Mutating a nanobody against the DprA winged helix domain-containing protein of Luteitalea sp. TBR-22

The target is the DprA winged helix domain-containing protein from Luteitalea sp. TBR-22, and the binder is a nanobody.

Target sequence: MAFRLLLSGGMNQRAHPSFNRPEALQRVVGEYLEMPGLSLSASQAARLWHLDARQCEQLLEVLVDRHFLHRTSRGLYVRPSQH

Starting nanobody, numbered sequentially from its first residue: EVQLVESGGGLVQAGDSLRLSCTASGRTSSIFYMAWFRQAPGKEREFVSVIDWSDGSTDYADSVRGRFSISADSAKNTVYLQMNSLKPEDTAVYYCAVITLEFLIKHAGRGLQFHWGQGTQVTVSS

Co-folded model of the target and the binder:
Amino acid sequence: MAFRLLLSGGMNQRAHPSFNRPEALQRVVGEYLEMPGLSLSASQAARLWHLDARQCEQLLEVLVDRHFLHRTSRGLYVRPSQH
Amino acid sequence: EVQLVESGGGLVQAGDSLRLSCTASGRTSSIFYMAWFRQAPGKEREFVSVIDWSDGSTDYADSVRGRFSISADSAKNTVYLQMNSLKPEDTAVYYCAVITLEFLIKHAGRGLQFHWGQGTQVTVSS
């Protein structure tokens, strides 16, 4: 995990699937905040954000565990409903 | 929000070991990462080590790899930095840092942001 690259402020071009958990976490959180109605399966998310499929699912499950996302019975990751 | 309390700094001789601790309190269920940074006089704050709170994976700056070890006691919401084979160039204020869900939400659209502790001084004399 190349945590130092994130702190230098470097910007990645579109690239092959790679995983940097802190950078990917920040990106995924930002995407769901920008598009509150976003609904994705783990495989759809991995394709959309060019992430490794297994690591993407782990990231999404961490966000479910922290109550940022909800996993529906059909396997879609969504933001919880707001009042 | 989360509060960080650091401890364990001090004055030691080159070759000695020292263990730093940092305990998080408050909304600790939202922690994603805890890390150590350091700042020597006249230098910018630099990364030392990080631990992923969810799976325990770790990373280190090249300058400390093999000498420093980060670990966590998640039941106590505490991270440790074991510093072995200390050198005078390790002299710095060491800062505990955390990434929380609240901080990610607050700073969405910016680069990665940490919530910082107050720091603990480590001085290594030759």

Every structure and every binding outcome below was computed from models, not measured, and should be read as a prediction.

The first mutant carried proline in place of Ile105, in the long CDR3 loop, and it underperformed the starting design in silico by a wide margin. In this first reference, Ile105 sat against Leu33 and Phe68 of the target. With proline there, the model no longer settled on a trustworthy placement. Proline's rigid ring probably suits neither the loop nor the greasy patch that isoleucine filled. The starting design stayed the reference.

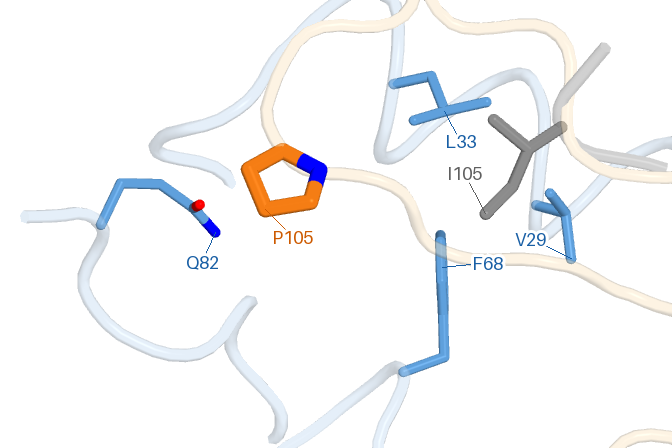
Close-up of proline (orange) in place of Ile105 (gray), laid onto the earlier pose, with target residues including Leu33 and Phe68 in blue. In every panel, a dashed line is a polar contact in that particular model; the text goes by what most predictions agree on, which may be fewer bonds.

The next mutant had aspartate in place of Leu104, also in CDR3, and a large loss was predicted. Leu104 had rested on the target's Leu25, Gln26 and Val29, a mostly nonpolar surface. The aspartate mutant gave no reliable placement at all, plausibly because a negative charge is costly to bury against leucine and valine. The mutation was dropped.

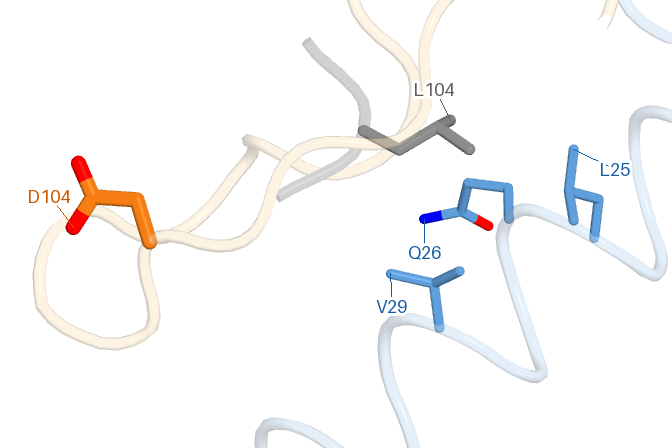
Close-up of aspartate in place of Leu104, laid onto the earlier pose, with target residues Leu25, Gln26 and Val29.

Position 105 was then mutated again, with tryptophan in place of Ile105. This mutant came out far behind the reference in the prediction. Tryptophan is nonpolar, like isoleucine, but much larger, and the contacts with Leu33 and Phe68 were not recovered in any dependable pose. The likely reason is bulk: the space that held isoleucine seems too small for a double ring. Ile105 was kept.

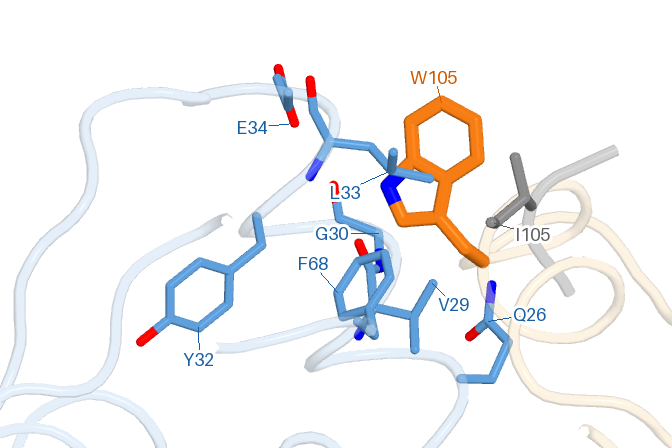
Close-up of tryptophan in place of Ile105, laid onto the earlier pose, with target residues including Leu33, Gly30 and Phe68.

A mutant with threonine in place of Ser29, in CDR1, left predicted binding essentially unchanged. Ser29 had made only a marginal contact with the target's Arg66, and Thr29 made no lasting one. Elsewhere, the binder's Phe37 picked up a contact with the target's Phe3. One extra methyl group at the margin of the interface probably had little to act on. The reference did not change.

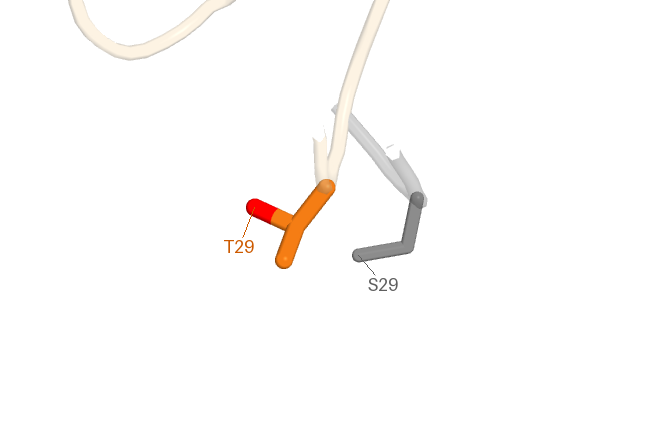
Close-up of threonine in place of Ser29, where no target residue is close enough to be drawn.

Leucine in place of Gly109, in CDR3, gave another large predicted loss. Gly109 had only grazed the target's Gln26, so little direct contact was at stake, yet the mutant had no dependable pose. Glycine has no side chain, and a plausible inference is that the loop could not accommodate a bulky one here. Gly109 stayed.

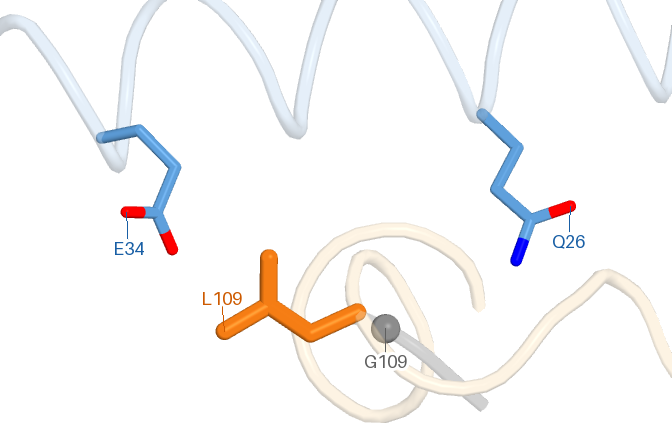
Close-up of leucine in place of Gly109, with target residues Gln26 and Glu34.

In CDR2, glutamine in place of Ser54 made no real difference to predicted binding. Ser54 had lightly touched the target's Arg21 and Val62. The longer Gln54 lay against Val62, and the backbone of the binder's Ser30 gained a hydrogen bond to Arg66. These additions brought no predicted benefit, perhaps because a polar side chain gains little from covering a valine. The mutation was not carried forward.

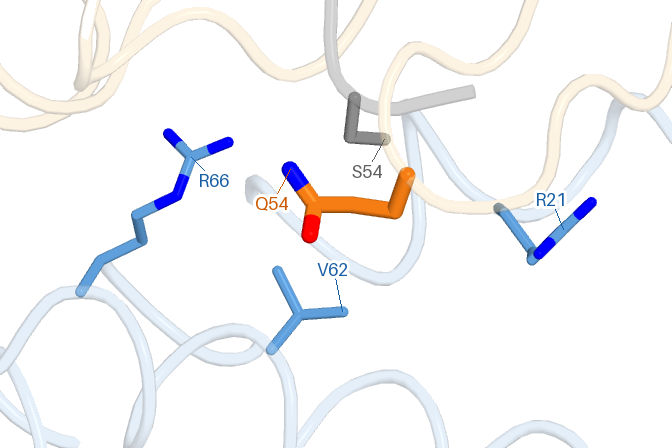
Close-up of glutamine in place of Ser54, with target residues Arg21, Val62 and Arg66.

The next mutant returned to position 104, with methionine in place of Leu104, and it outperformed the reference in silico. Met104 covered the same three target residues as leucine had: Leu25, Gln26 and Val29. The pose shifted, and the binder's Leu112 gained a contact with Glu23. Methionine is as greasy as leucine but longer and more flexible, which may let it follow this surface more closely. This mutant became the new reference, so Met104 was carried forward.

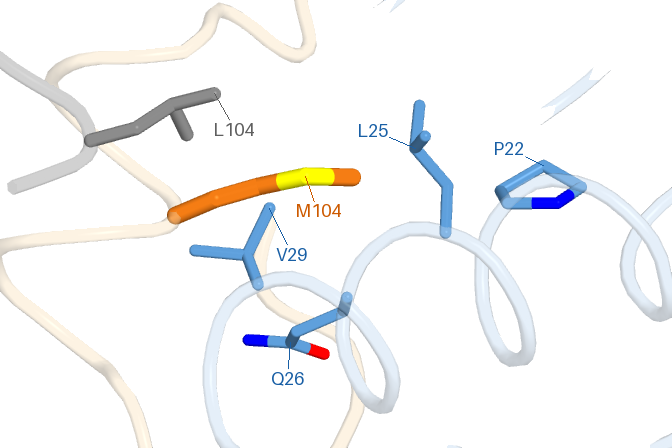
Close-up of methionine in place of Leu104, with target residues Pro22, Leu25, Gln26 and Val29.

On that reference, leucine in place of Ile105 was predicted to diminish binding severely. The two side chains contain the same atoms and differ only in where they branch, yet the contacts with Leu33 and Phe68 again gave way to an unreliable placement. Together with the proline and tryptophan mutants, this suggests that the site is sensitive to shape as well as to greasiness. Ile105 remained.

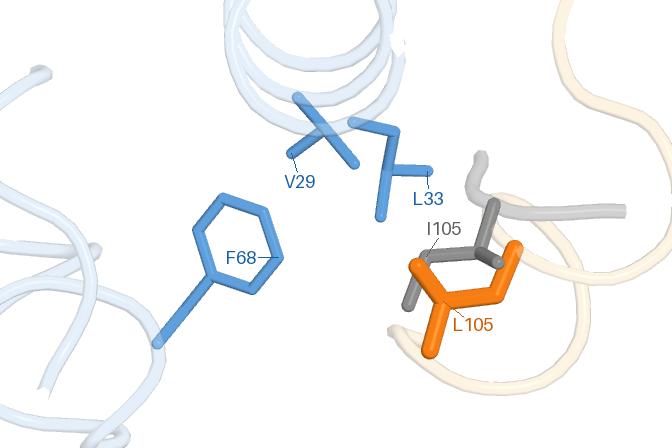
Close-up of leucine in place of Ile105, with target residues Val29, Leu33 and Phe68.

Leucine in place of Phe32, in CDR1, gave a predicted gain. Phe32 had lain across the target's Leu25, Val62 and Arg66; Leu32 kept Leu25 and Arg66 but gave up Val62. Around it, the binder's Phe47 reached Ser18 and Ile99 reached Phe19, while Leu101 let go of Phe68. A smaller side chain may allow the nanobody to sit better as a whole. Leu32 joined Met104 in the new reference.

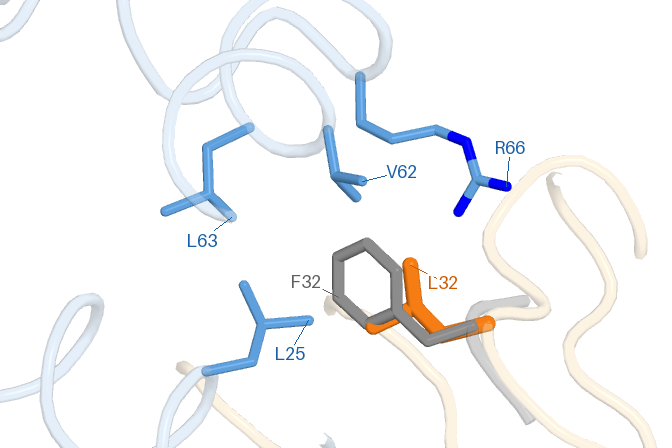
Close-up of leucine in place of Phe32, with target residues Leu25, Val62, Leu63 and Arg66.

With valine in place of Leu112, near the end of CDR3, predicted binding was about the same as the reference. Leu112 had touched the target's Phe19, Pro22 and Glu23; Val112 touched Pro22, Glu23 and Gln26 in a shifted pose. The binder's Tyr33 gained contacts with Phe19 and Leu25 and a side-chain hydrogen bond to the backbone of Asn20, while framework residues Phe37 and Phe47 lost theirs with Phe19, His16 and Ser18. Gains and losses may simply have offset each other. Leu112 was retained.

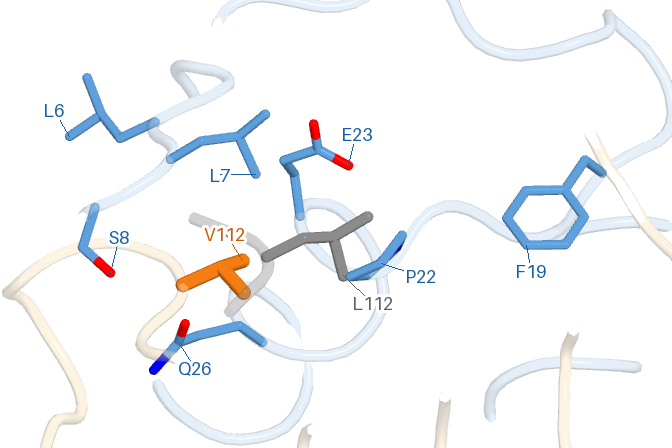
Close-up of valine in place of Leu112, with target residues including Phe19, Pro22, Glu23 and Gln26.

Glutamate in place of Lys106, in CDR3, also left predicted binding unchanged, although it reversed the charge. Neither side chain had a lasting contact with the target, which probably explains why the swap mattered so little. Two neighboring contacts did disappear, Ile99 with Phe19 and Met104 with Val29, without a predicted penalty. The reference stood.

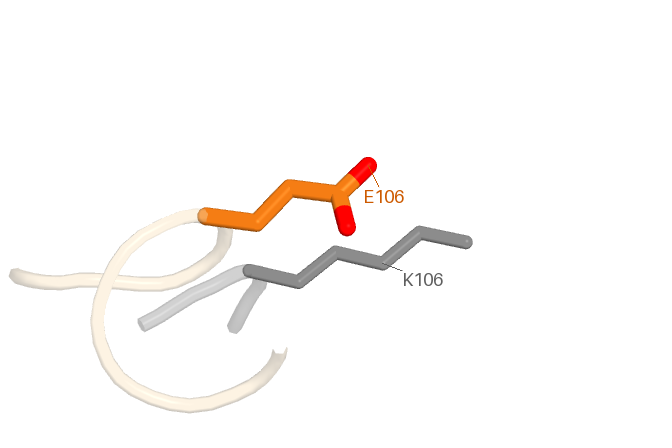
Close-up of glutamate in place of Lys106, where no target residue is close enough to be drawn.

Tyrosine in place of Phe114, at the end of CDR3, came out ahead in the prediction. Phe114 had touched the target's Gln13 and Phe19, whereas Tyr114 had no steady contact. The pose shifted: the binder's Tyr33 and Asp59 met Phe19, Tyr33 made its side-chain hydrogen bond to the backbone of Asn20, and Phe37 and Phe47 drew away. The valine mutant at 112 had shown a similar rearrangement without a predicted gain, so these contacts alone do not account for the result. The new reference now held Met104, Leu32 and Tyr114.

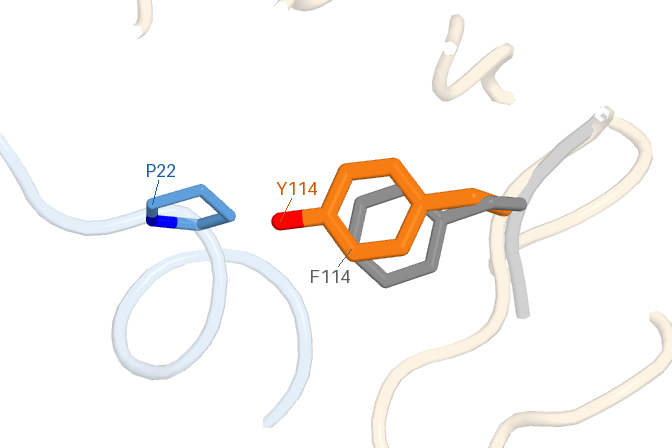
Close-up of tyrosine in place of Phe114, with the old binder laid onto the new pose and target residue Pro22.

Phenylalanine in place of Tyr33, in CDR1, brought a large predicted loss. This mutation removes only a hydroxyl group, and with it went the hydrogen bond to the backbone of Asn20. Phe33 left Phe19 and lay on Arg21, Pro22 and Leu25. Salt bridges from the binder's Asp52 and Asp55 to Arg21 appeared, as did a hydrogen bond from Ser57, while the one from Asp59 was lost. The likely lesson is that the new charged contacts did not make up for the missing hydroxyl. Tyr33 was kept.

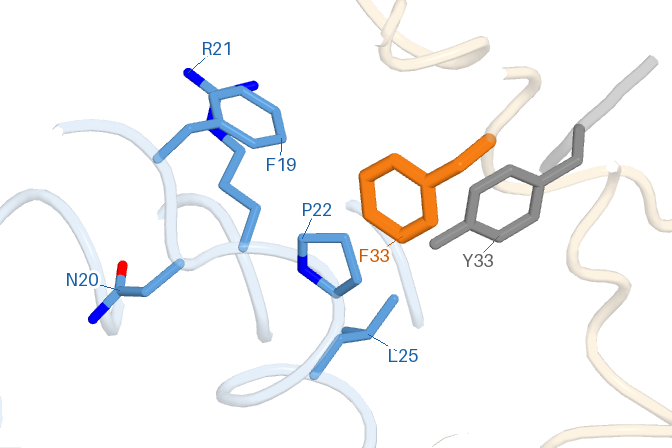
Close-up of phenylalanine in place of Tyr33, with target residues Phe19, Asn20, Arg21, Pro22 and Leu25.

A mutant with serine in place of Ala108, in CDR3, was predicted to bind about as well as the reference. Both side chains only brushed the target's Gln26, Gly30 and Leu33. They are both small, so the similar result is unsurprising. Ala108 stayed.

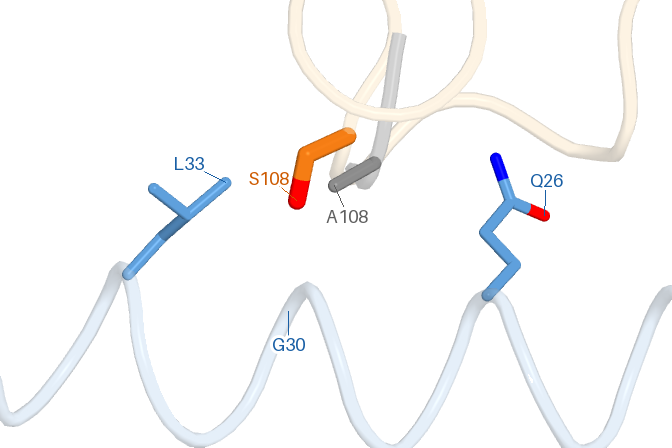
Close-up of serine in place of Ala108, with target residues Gln26, Gly30 and Leu33.

Leucine in place of Ser54, in CDR2, underperformed in silico, though less drastically than the mutants that lost a reliable pose. Ser54 had made slight contact with the target's Val62 and Arg66. Leu54 settled on Val62, and the backbone of Ser29 gained a hydrogen bond to Arg66. On paper these are improvements, so the contacts do not explain the predicted loss. Ser54 was retained.

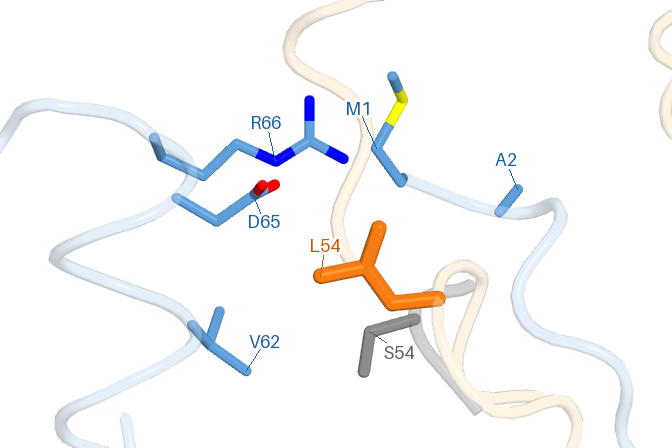
Close-up of leucine in place of Ser54, with the old binder laid onto the new pose and target residues including Val62 and Arg66.

Glutamine in place of Met104 was predicted to diminish binding greatly. Met104 had covered Leu25, Gln26 and Val29, and the glutamine mutant had no dependable pose. Glutamine is similar in length to methionine but ends in a polar amide, so the inference is that this site needs a greasy side chain, not merely a long one. Met104 stayed.

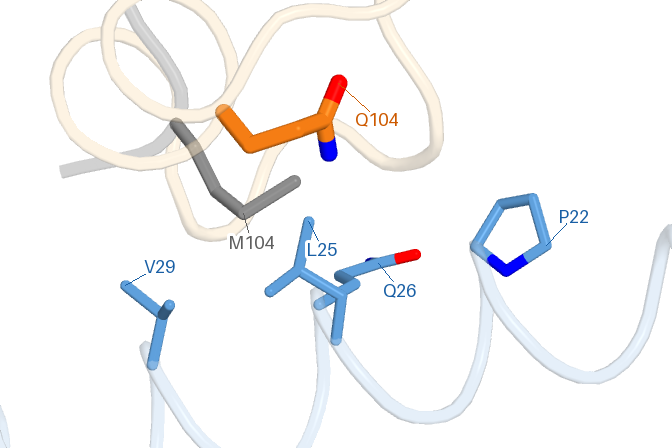
Close-up of glutamine in place of Met104, with target residues Pro22, Leu25, Gln26 and Val29.

Finally, phenylalanine in place of Leu32 restored the original residue in the improved background, and a large loss was predicted. Phe32 regained Val62 alongside Leu25 and Arg66, and Leu101 regained Phe68. In the shifted pose, however, the binder's Tyr33, Val50 and Asp59 all lost Phe19. The larger ring probably gained its own contact at the expense of its neighbors'. Leu32 was kept.

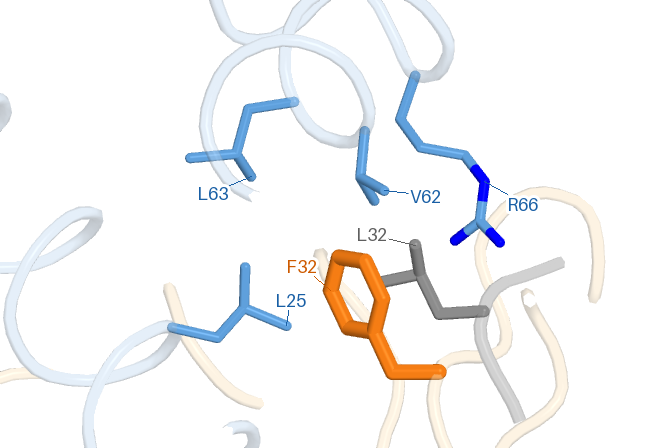
Close-up of phenylalanine in place of Leu32, with target residues Leu25, Val62, Leu63 and Arg66.

The best design was therefore the starting nanobody with Met104, Leu32 and Tyr114, and its predicted binding was far better than that of the start.

Final nanobody: EVQLVESGGGLVQAGDSLRLSCTASGRTSSILYMAWFRQAPGKEREFVSVIDWSDGSTDYADSVRGRFSISADSAKNTVYLQMNSLKPEDTAVYYCAVITLEFMIKHAGRGLQYHWGQGTQVTVSS

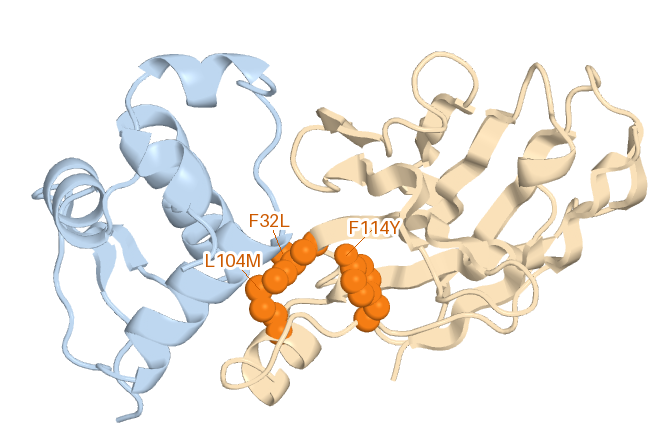
The whole final complex, with the target in pale blue, the nanobody in pale orange and the side chains that differ from the start as orange spheres.

For this target, the predictions favor a greasy CDR3 tip. Position 104 wants a flexible nonpolar side chain against Leu25, Gln26 and Val29: methionine came out ahead of leucine, while aspartate and glutamine failed. Position 105 wants isoleucine against Leu33 and Phe68, since proline, tryptophan and leucine all fared far worse. Position 109 is best left as glycine, though only leucine was tried there.

In CDR1, the predictions favor leucine over phenylalanine at 32, a preference seen in both directions, and tyrosine at 33, whose hydroxyl reaches the backbone of Asn20. In CDR2, Ser54 tolerated glutamine but not leucine, so added grease there is best avoided. Tyrosine is favored over phenylalanine at 114, for reasons the contacts leave open. Positions 29, 106, 108 and 112 accepted the single changes tried. In the final model, Val50, Asp52, Ser57 and Asp59 surround Phe19, and Asp59 also forms a salt bridge with Arg21; none of these four was mutated, so their importance remains untested.